Student: Which surface of the target, a DUF3168 domain-containing protein, does this minibinder cover?

Target: MIQVVEYVNELLWDIADPLGIDVHYEEAVGENIQLPYMVFDLQSDATASKYSEKFTVTVNIWGVSEHFKKLDIASQEIYDAVVNRTVIDPCKSLSIQTDFISRMNLPVDDLEMRCKEVRFSLVKYRTSGHDTK

Starting binder: MTQKELLEKAKEFIELLNNGKISEEDKKEVKTIAENILEIAKKNPESEDTSDYQYLIDLIKDFLENGPFDKEQVMAILFLFIMLFQ

Modelled complex:
């Protein structure tokens, strides 16, 4: 779980930082939350597989009218970064496969605000018998 | 088959399996690749993490016991092989 959160956080920051978009895990909290921002969460999928852990990642990207182009760009870059992607990192003992699930515009009461949602699957393959508990 | 050739084949099959584009002939080839990986894994004593090599060996032996083709099991074998030997 922690290793997957760190992977997704790094992937999203690599996209978000050049666009001036902040990244938060699970919730954006505090009095000085800056727009635009994205927030992501992980849901563990129920699985019988002894070989892997499976997650659904949901990313919500928030902004106002001046940010709408940046939100569209971020949404597309997340798609490009996760669609049918394989990552094998021996230094971190990390073996991941991602793929795109969906994207949509979430309804928002404020006409000047937009929330774009991107969802993708993430499968982490076990790297030792000790992880199979 | 050489270790380098096996690594390239493993990466190719990961992509094929992810795309759902694996034929019955491809399944036979995966079995051959797994047998070659097993041979290399048994002969590689240079690991501080010998339990990881044994896990790979156990995964392959379980796969070769002639059960139904299990995509997740094959992916686990291929990913672990690449991680340990690249």
């Amino acid at each position: 779980m922690i290793q997957v959160v760190e992977y997704v956080n790094e992937l999203l920051w690599d996209i978000a930082d050049p666009l001036g978009i902040d990244v938060h895990y699970e919730e954006a909290v505090g009095e000085n939350i800056q727009l635009p921002y994205m927030v992501f969460d992980l849901q563990s999928d129920a699985t019988a597989s002894k070989y892997s852990e499976k997650f659904t990642v949901t990313v919500n990207i928030w902004g106002v009218s001046e940010h709408f182009k940046k939100l569209d760009i971020a949404s597309q870059e997340i798609y490009d970064a996760v669609v049918n992607r394989t990552v094998i990192d021996p230094c971190k003992s990390l073996s991941i496969q991602t793929d795109f699930i969906s994207r949509m515009n979430l309804p928002v009461d404020d006409l000047e605000m937009r929330c774009k949602e991107v969802r993708f699957s993430l499968v982490k393959y076990r790297t030792s018998g000790h992880d199979t508990k | 088959m050489t270790q380098k050739e096996l690594l390239e084949k493993a990466k190719e099959f990961i992509e094929l399996l992810n795309n759902g584009k694996i034929s019955e002939e491809d399944k036979k080839e995966v079995k051959t690749i797994a047998e070659n990986i097993l041979e290399i894994a048994k002969k590689n004593p240079e690991s501080e993490d010998t339990s990881d090599y044994q896990y790979l060996i156990d995964l392959i032996k379980d796969f070769l016991e002639n059960g139904p083709f299990d995509k997740e099991q094959v992916m686990a074998i291929l990913f672990l092989f690449i991680m340990l030997f690249q």

Tutor: It covers strands and neighboring loops, chiefly with its fourth helix, helped by the first and third. The target offers hydrophobic footing at I88 and P90, aromatic rings at Y51 and Y125, and polar side chains around them. All the structures and binding effects here are computed predictions, not measurements.

Student: The binder's M83, in helix 4, rests against target I88, P90, S93 and T127. What does M83→L do?

Tutor: It is predicted to improve binding, and becomes the working design. Leucine keeps the same partners, although binder N19 loses its hydrogen bond to target N84. A branched, less flexible side chain probably fills this spot more economically.

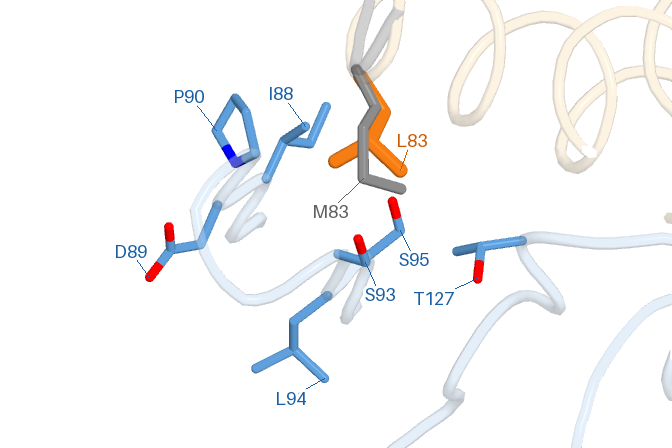
M83→L beside target I88, P90, S93 and T127, with the old side chain gray, the new one orange and the target blue. The close-ups each come from a single predicted structure, whose polar contacts are dashed; some don't hold up in repeat predictions, and the text doesn't count them.

Student: And N18→L/Q73→E? In helix 1, N18 hydrogen-bonds to target Q97; in helix 4, Q73 does so to target Y51.

Tutor: Predicted binding hardly changes, so the working design stays. Both new residues touch the same partners without hydrogen bonding, which suggests those bonds are dispensable.

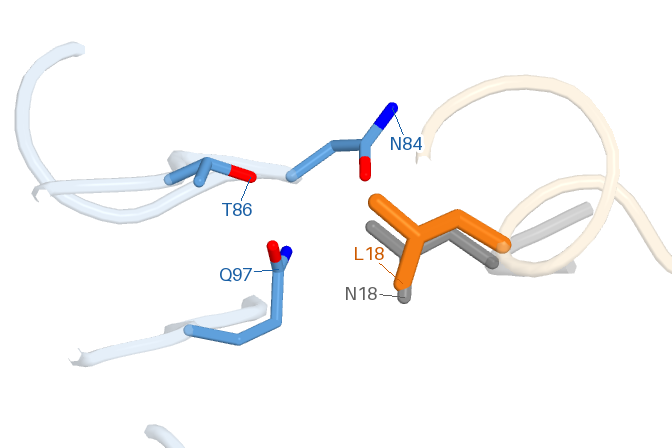
N18→L near target N84, T86 and Q97.

Student: What about N19→V/L83→A? N19 only grazes target N84, while L83 sits against target I88, P90, S93 and T127.

Tutor: This mutant is expected to reduce affinity sharply. Valine stays peripheral, and alanine hardly reaches the target's I88, P90 and S95. Lost packing at 83 is the likelier cause, though the mutations aren't separated.

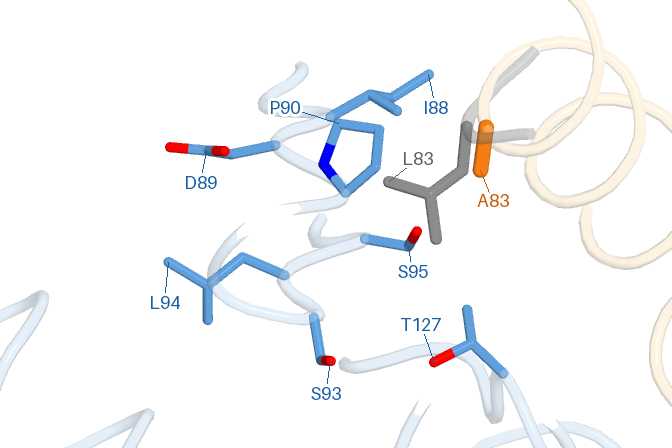
L83→A among target I88, P90, S93, S95 and T127.

Student: In helix 1, I14 brushes target T86 and N18 bonds to target Q97. How does I14→N/N18→Q fare?

Tutor: It is predicted to impair binding. Q18 hydrogen-bonds to target T86 and Q97, but N14 makes no stable contact. Perhaps losing a hydrophobic side chain unsettles the binder's own packing and outweighs the extra bonding.

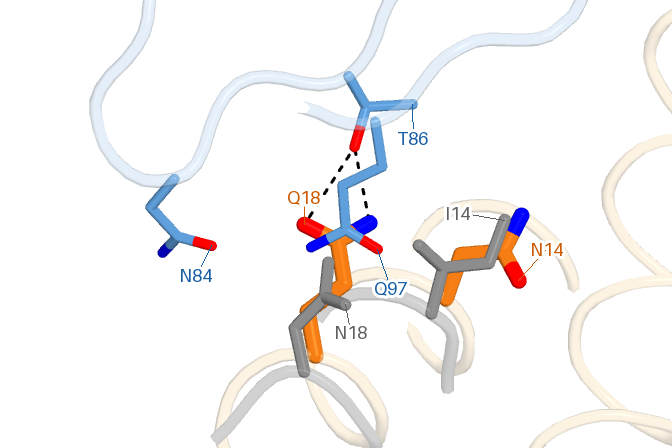
I14→N/N18→Q near target N84, T86 and Q97.

Student: What of M75→Q/F79→Q in helix 4? Both old residues lean on target Y125, and F79 also covers T86, I88 and S95.

Tutor: Affinity is expected to stay about level, and the pair is not kept. Both glutamines still touch target Y125, with Q75 bonding to target Q97 and Q79 to target S95. Those hydrogen bonds may offset the lost hydrophobic surface.

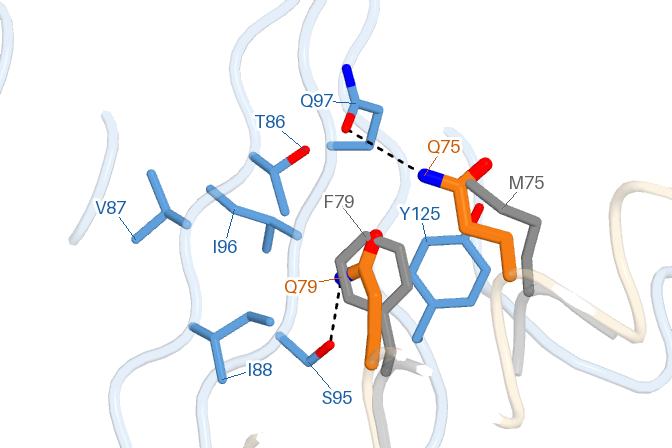
M75→Q/F79→Q facing target I88, S95, Q97 and Y125.

Student: Consider N18→H/D52→Q. N18 bonds to target Q97, and D52, in helix 3, skims target T127 and S128.

Tutor: Together they are expected to enhance affinity, and both enter the working design. H18 lies against target Q97 and D99 and hydrogen-bonds to D99, while Q52 bonds to target S93. Each longer side chain finds a new polar partner, so either could contribute.

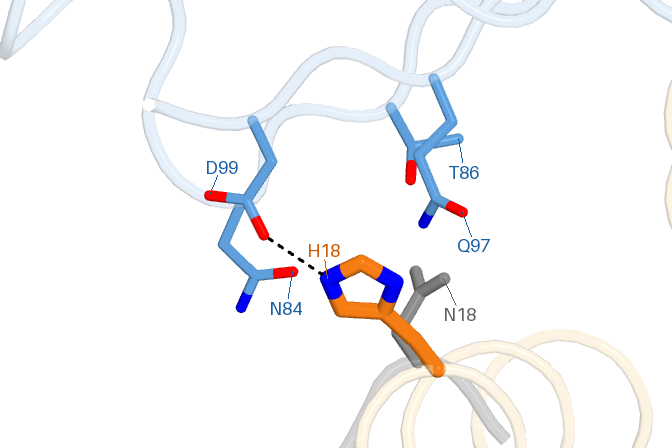
N18→H near target N84, Q97 and D99.

Student: In helix 4, E72 now bonds to target S49 and forms a salt bridge with K54, and L80 touches target T127. What happens with E72→D/L80→N?

Tutor: No real change in binding is predicted, so neither is adopted. D72 keeps those interactions and adds target Y51 and S52; N80 bonds to the backbone of target R126. Binder L83, however, loses target P90 and T127, which may cancel the gains.

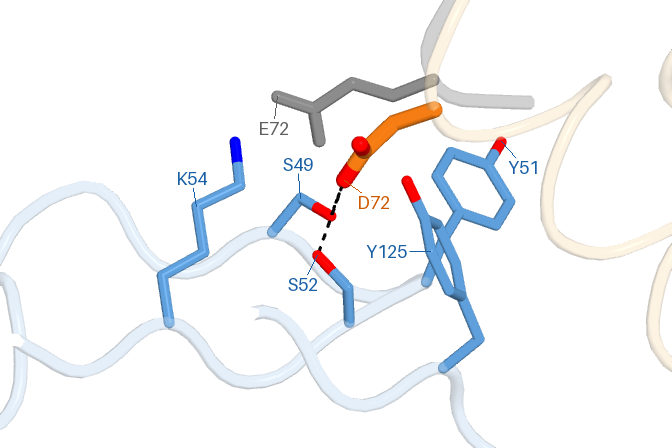
E72→D beside target S49, Y51, S52 and K54.

Student: And A76→E/L80→F? These helix 4 residues meet target Y51 and T127, respectively.

Tutor: A large reduction in affinity is expected. Both new side chains touch target T127, while binder Y55 loses that contact and H18 loses its bond to target D99. Added bulk, or a partly buried charge, may shift the binder.

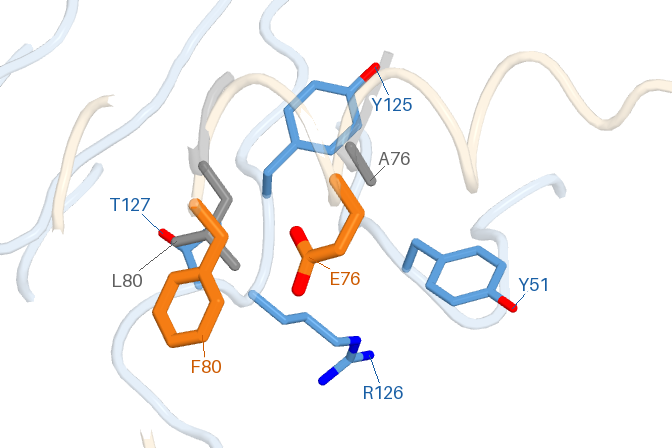
A76→E/L80→F against target Y51, R126 and T127.

Student: Suppose only L80→Y changes, at that contact with target T127?

Tutor: That is predicted to impair binding severely. Tyrosine keeps the contact and hydrogen-bonds to T127's backbone, but binder Y55 comes away from target R126. The ring seems to fit poorly beside this loop.

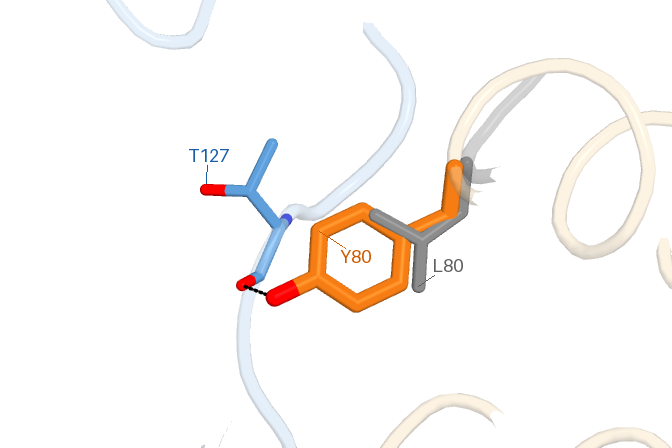
L80→Y beside target T127.

Student: How about A76→E/L80→I, again where the binder meets target Y51 and T127?

Tutor: Here too, affinity is expected to fall steeply. E76 touches target Y51 and R126, I80 stays on T127, and binder Y55 loses target R126. Isoleucine is no bigger than leucine, so suspicion falls on glutamate, but isoleucine's different branching could also matter.

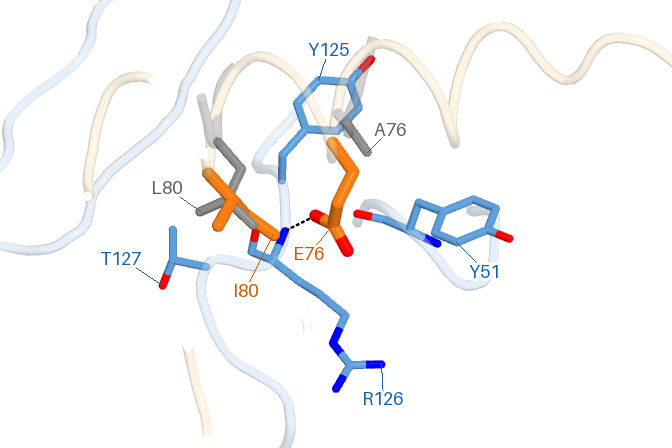
A76→E/L80→I near target Y51, R126 and T127.

Student: Q52 bonds to target S93, and L83 nestles against target I88, P90, S93 and T127. What does Q52→D/L83→M give?

Tutor: Restoring these starting residues is predicted to impair binding greatly. D52 loses the bond, while M83 keeps leucine's partners and adds target L94. This fits the earlier preference for leucine and hints that Q52 helps, without isolating it.

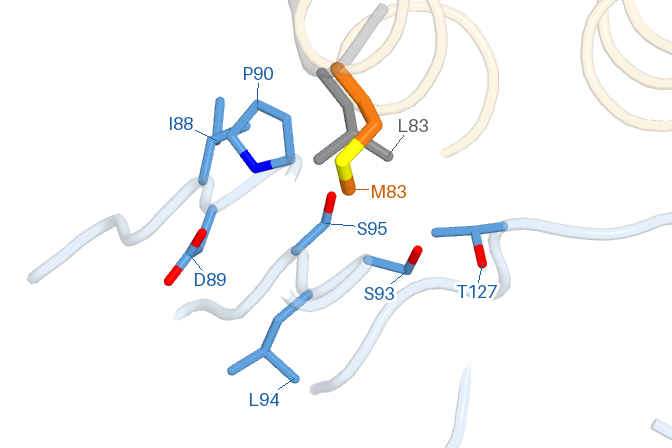
L83→M among target I88, P90, S93, L94 and T127.

Student: What about E72→I, at the residue paired with target S49 and K54?

Tutor: It is expected to reduce affinity greatly, and no reliable bound arrangement emerges, so its contacts are unknown. Isoleucine can form neither the hydrogen bond nor the salt bridge. Since aspartate was tolerated, the acidic group probably matters.

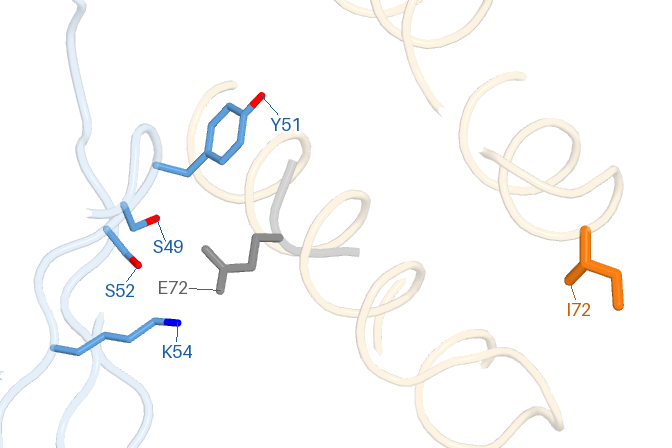
E72→I, overlaid on the working design's pose, near target S49, Y51, S52 and K54.

Student: And F79→L/L80→F? F79 covers target T86, I88, S95 and Y125, and L80 touches target T127.

Tutor: The pair is predicted to impair binding. L79 meets target I88, Q97 and Y125, F80 stays on T127, and binder H18 loses its bond to target D99. Given the tyrosine result, I suspect the ring at 80.

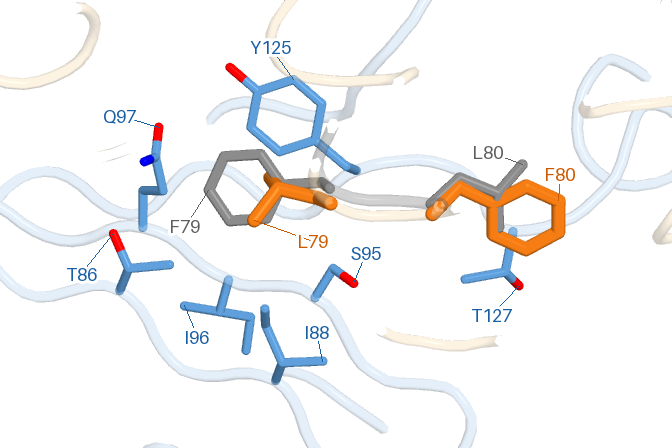
F79→L/L80→F facing target I88, Q97, Y125 and T127.

Student: I82, in helix 4, leans on target I88. What does I82→M change?

Tutor: Predicted affinity is much the same, so I82 stays. Methionine also touches target I88, and apparently either hydrophobic shape serves.

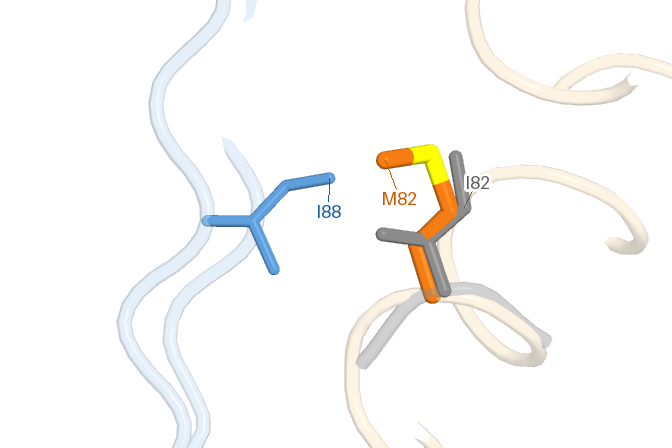
I82→M beside target I88.

Student: Take S51→E/F79→L. The binder's S51, in helix 3, grazes target S128, and F79 lies over target T86, I88, S95 and Y125.

Tutor: This mutant is predicted to improve binding, and becomes the working design. E51 reaches target H130, and L79 contacts target I88, S95, Q97 and Y125. Binder M75 also gains target Q97, and A76 gains Y125. The smaller leucine may let helix 4 settle closer, though E51 could equally be responsible.

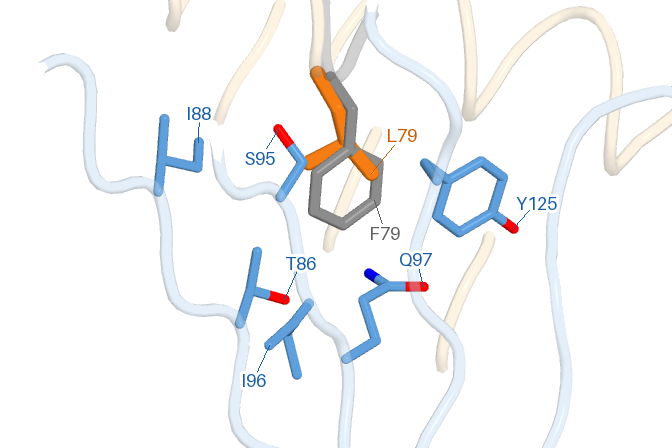
F79→L among target I88, S95, Q97 and Y125.

Student: With A76 now against target Y51 and Y125, how does A76→N fare?

Tutor: It is expected to leave affinity roughly unchanged, so alanine remains. Asparagine keeps both tyrosines and bonds to the backbone of target R126, while binder L79 loses target Q97. There seems to be room for a modest, uncharged side chain.

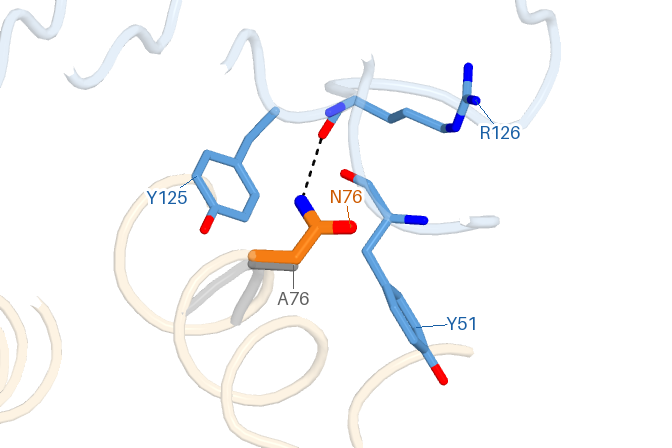
A76→N beside target Y51, Y125 and R126.

Student: What does L80→Y do in this working design, where leucine still touches target T127?

Tutor: It is again predicted to impair binding, though less drastically. Y80 bonds to the backbone of target T127, but binder Y55 loses target R126 and Q52 loses target S93. The ring may be displacing helix 3's contacts.

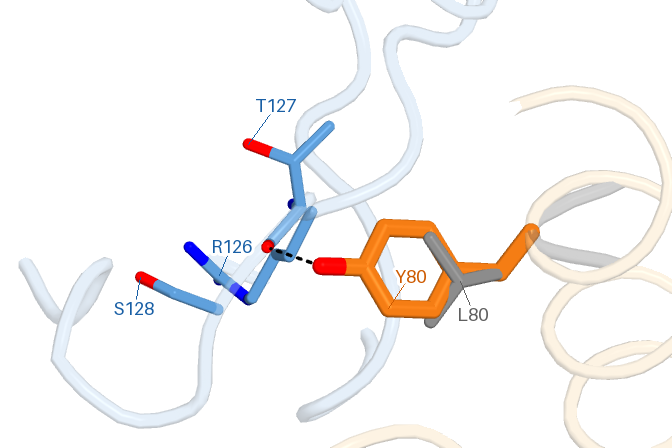
L80→Y near target R126, T127 and S128.

Student: And D70→N? That binder loop residue only brushes target Y51.

Tutor: It is expected to reduce affinity. Asparagine makes equally faint contact, while distant binder H18 loses target D99. The local contacts don't explain this; aspartate might help stabilize the start of helix 4.

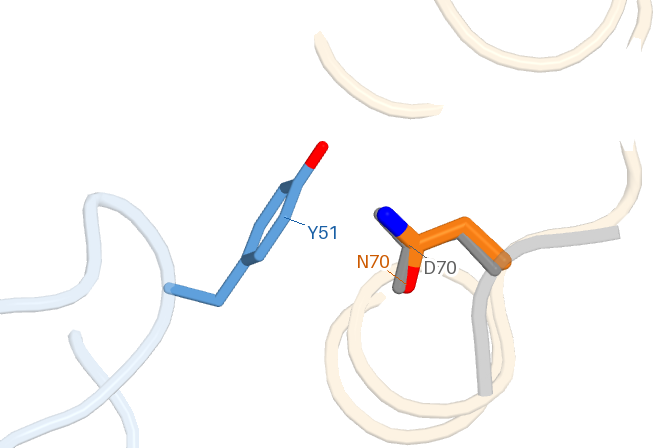
D70→N near target Y51.

Student: Which design is best overall?

Tutor: The one carrying N18→H/S51→E/D52→Q/F79→L/M83→L. Its interface is confidently modelled, and it is expected to enhance affinity greatly over the start.

Final binder: MTQKELLEKAKEFIELLHNGKISEEDKKEVKTIAENILEIAKKNPESEDTEQYQYLIDLIKDFLENGPFDKEQVMAILLLFILLFQ

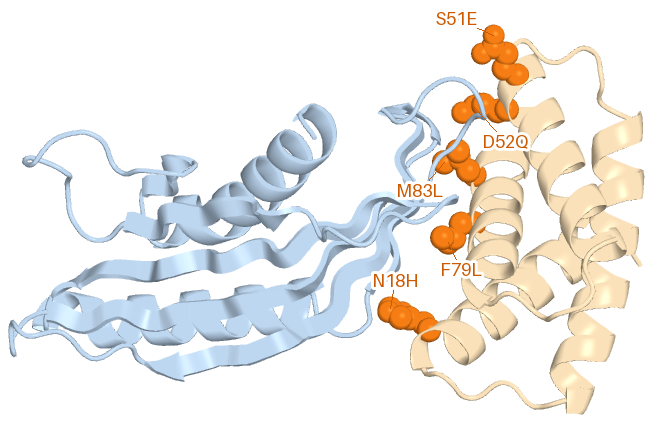
The final complex, with the target pale blue, the binder pale orange and side chains that differ from the start as orange spheres.

Student: So what does this target want from a binder?

Tutor: The predictions favor a helix 4 with well-fitted aliphatic side chains: leucine at 83 against target I88 and P90, leucine at 80 on T127, and a hydrophobic residue at 82. Leucine suits 79, though it helped only alongside E51, and glutamines at 75 and 79 were tolerated together. Position 76 takes alanine or asparagine beside the target's tyrosines, and 72 needs an acid facing target S49 and K54.

Around that core, they favor binder H18 toward target D99, Q52 toward S93 and E51 toward H130, each introduced as part of a pair. Binder Y55 should stay along the target's R126 to G129 loop.

They argue against aromatic rings at 80, isoleucine at 72 and asparagine at 70 and, less certainly because other mutations came along, alanine at 83, glutamate at 76 and asparagine at 14. An extra hydrogen bond is no reason to accept a side chain that disturbs its neighbors' fit.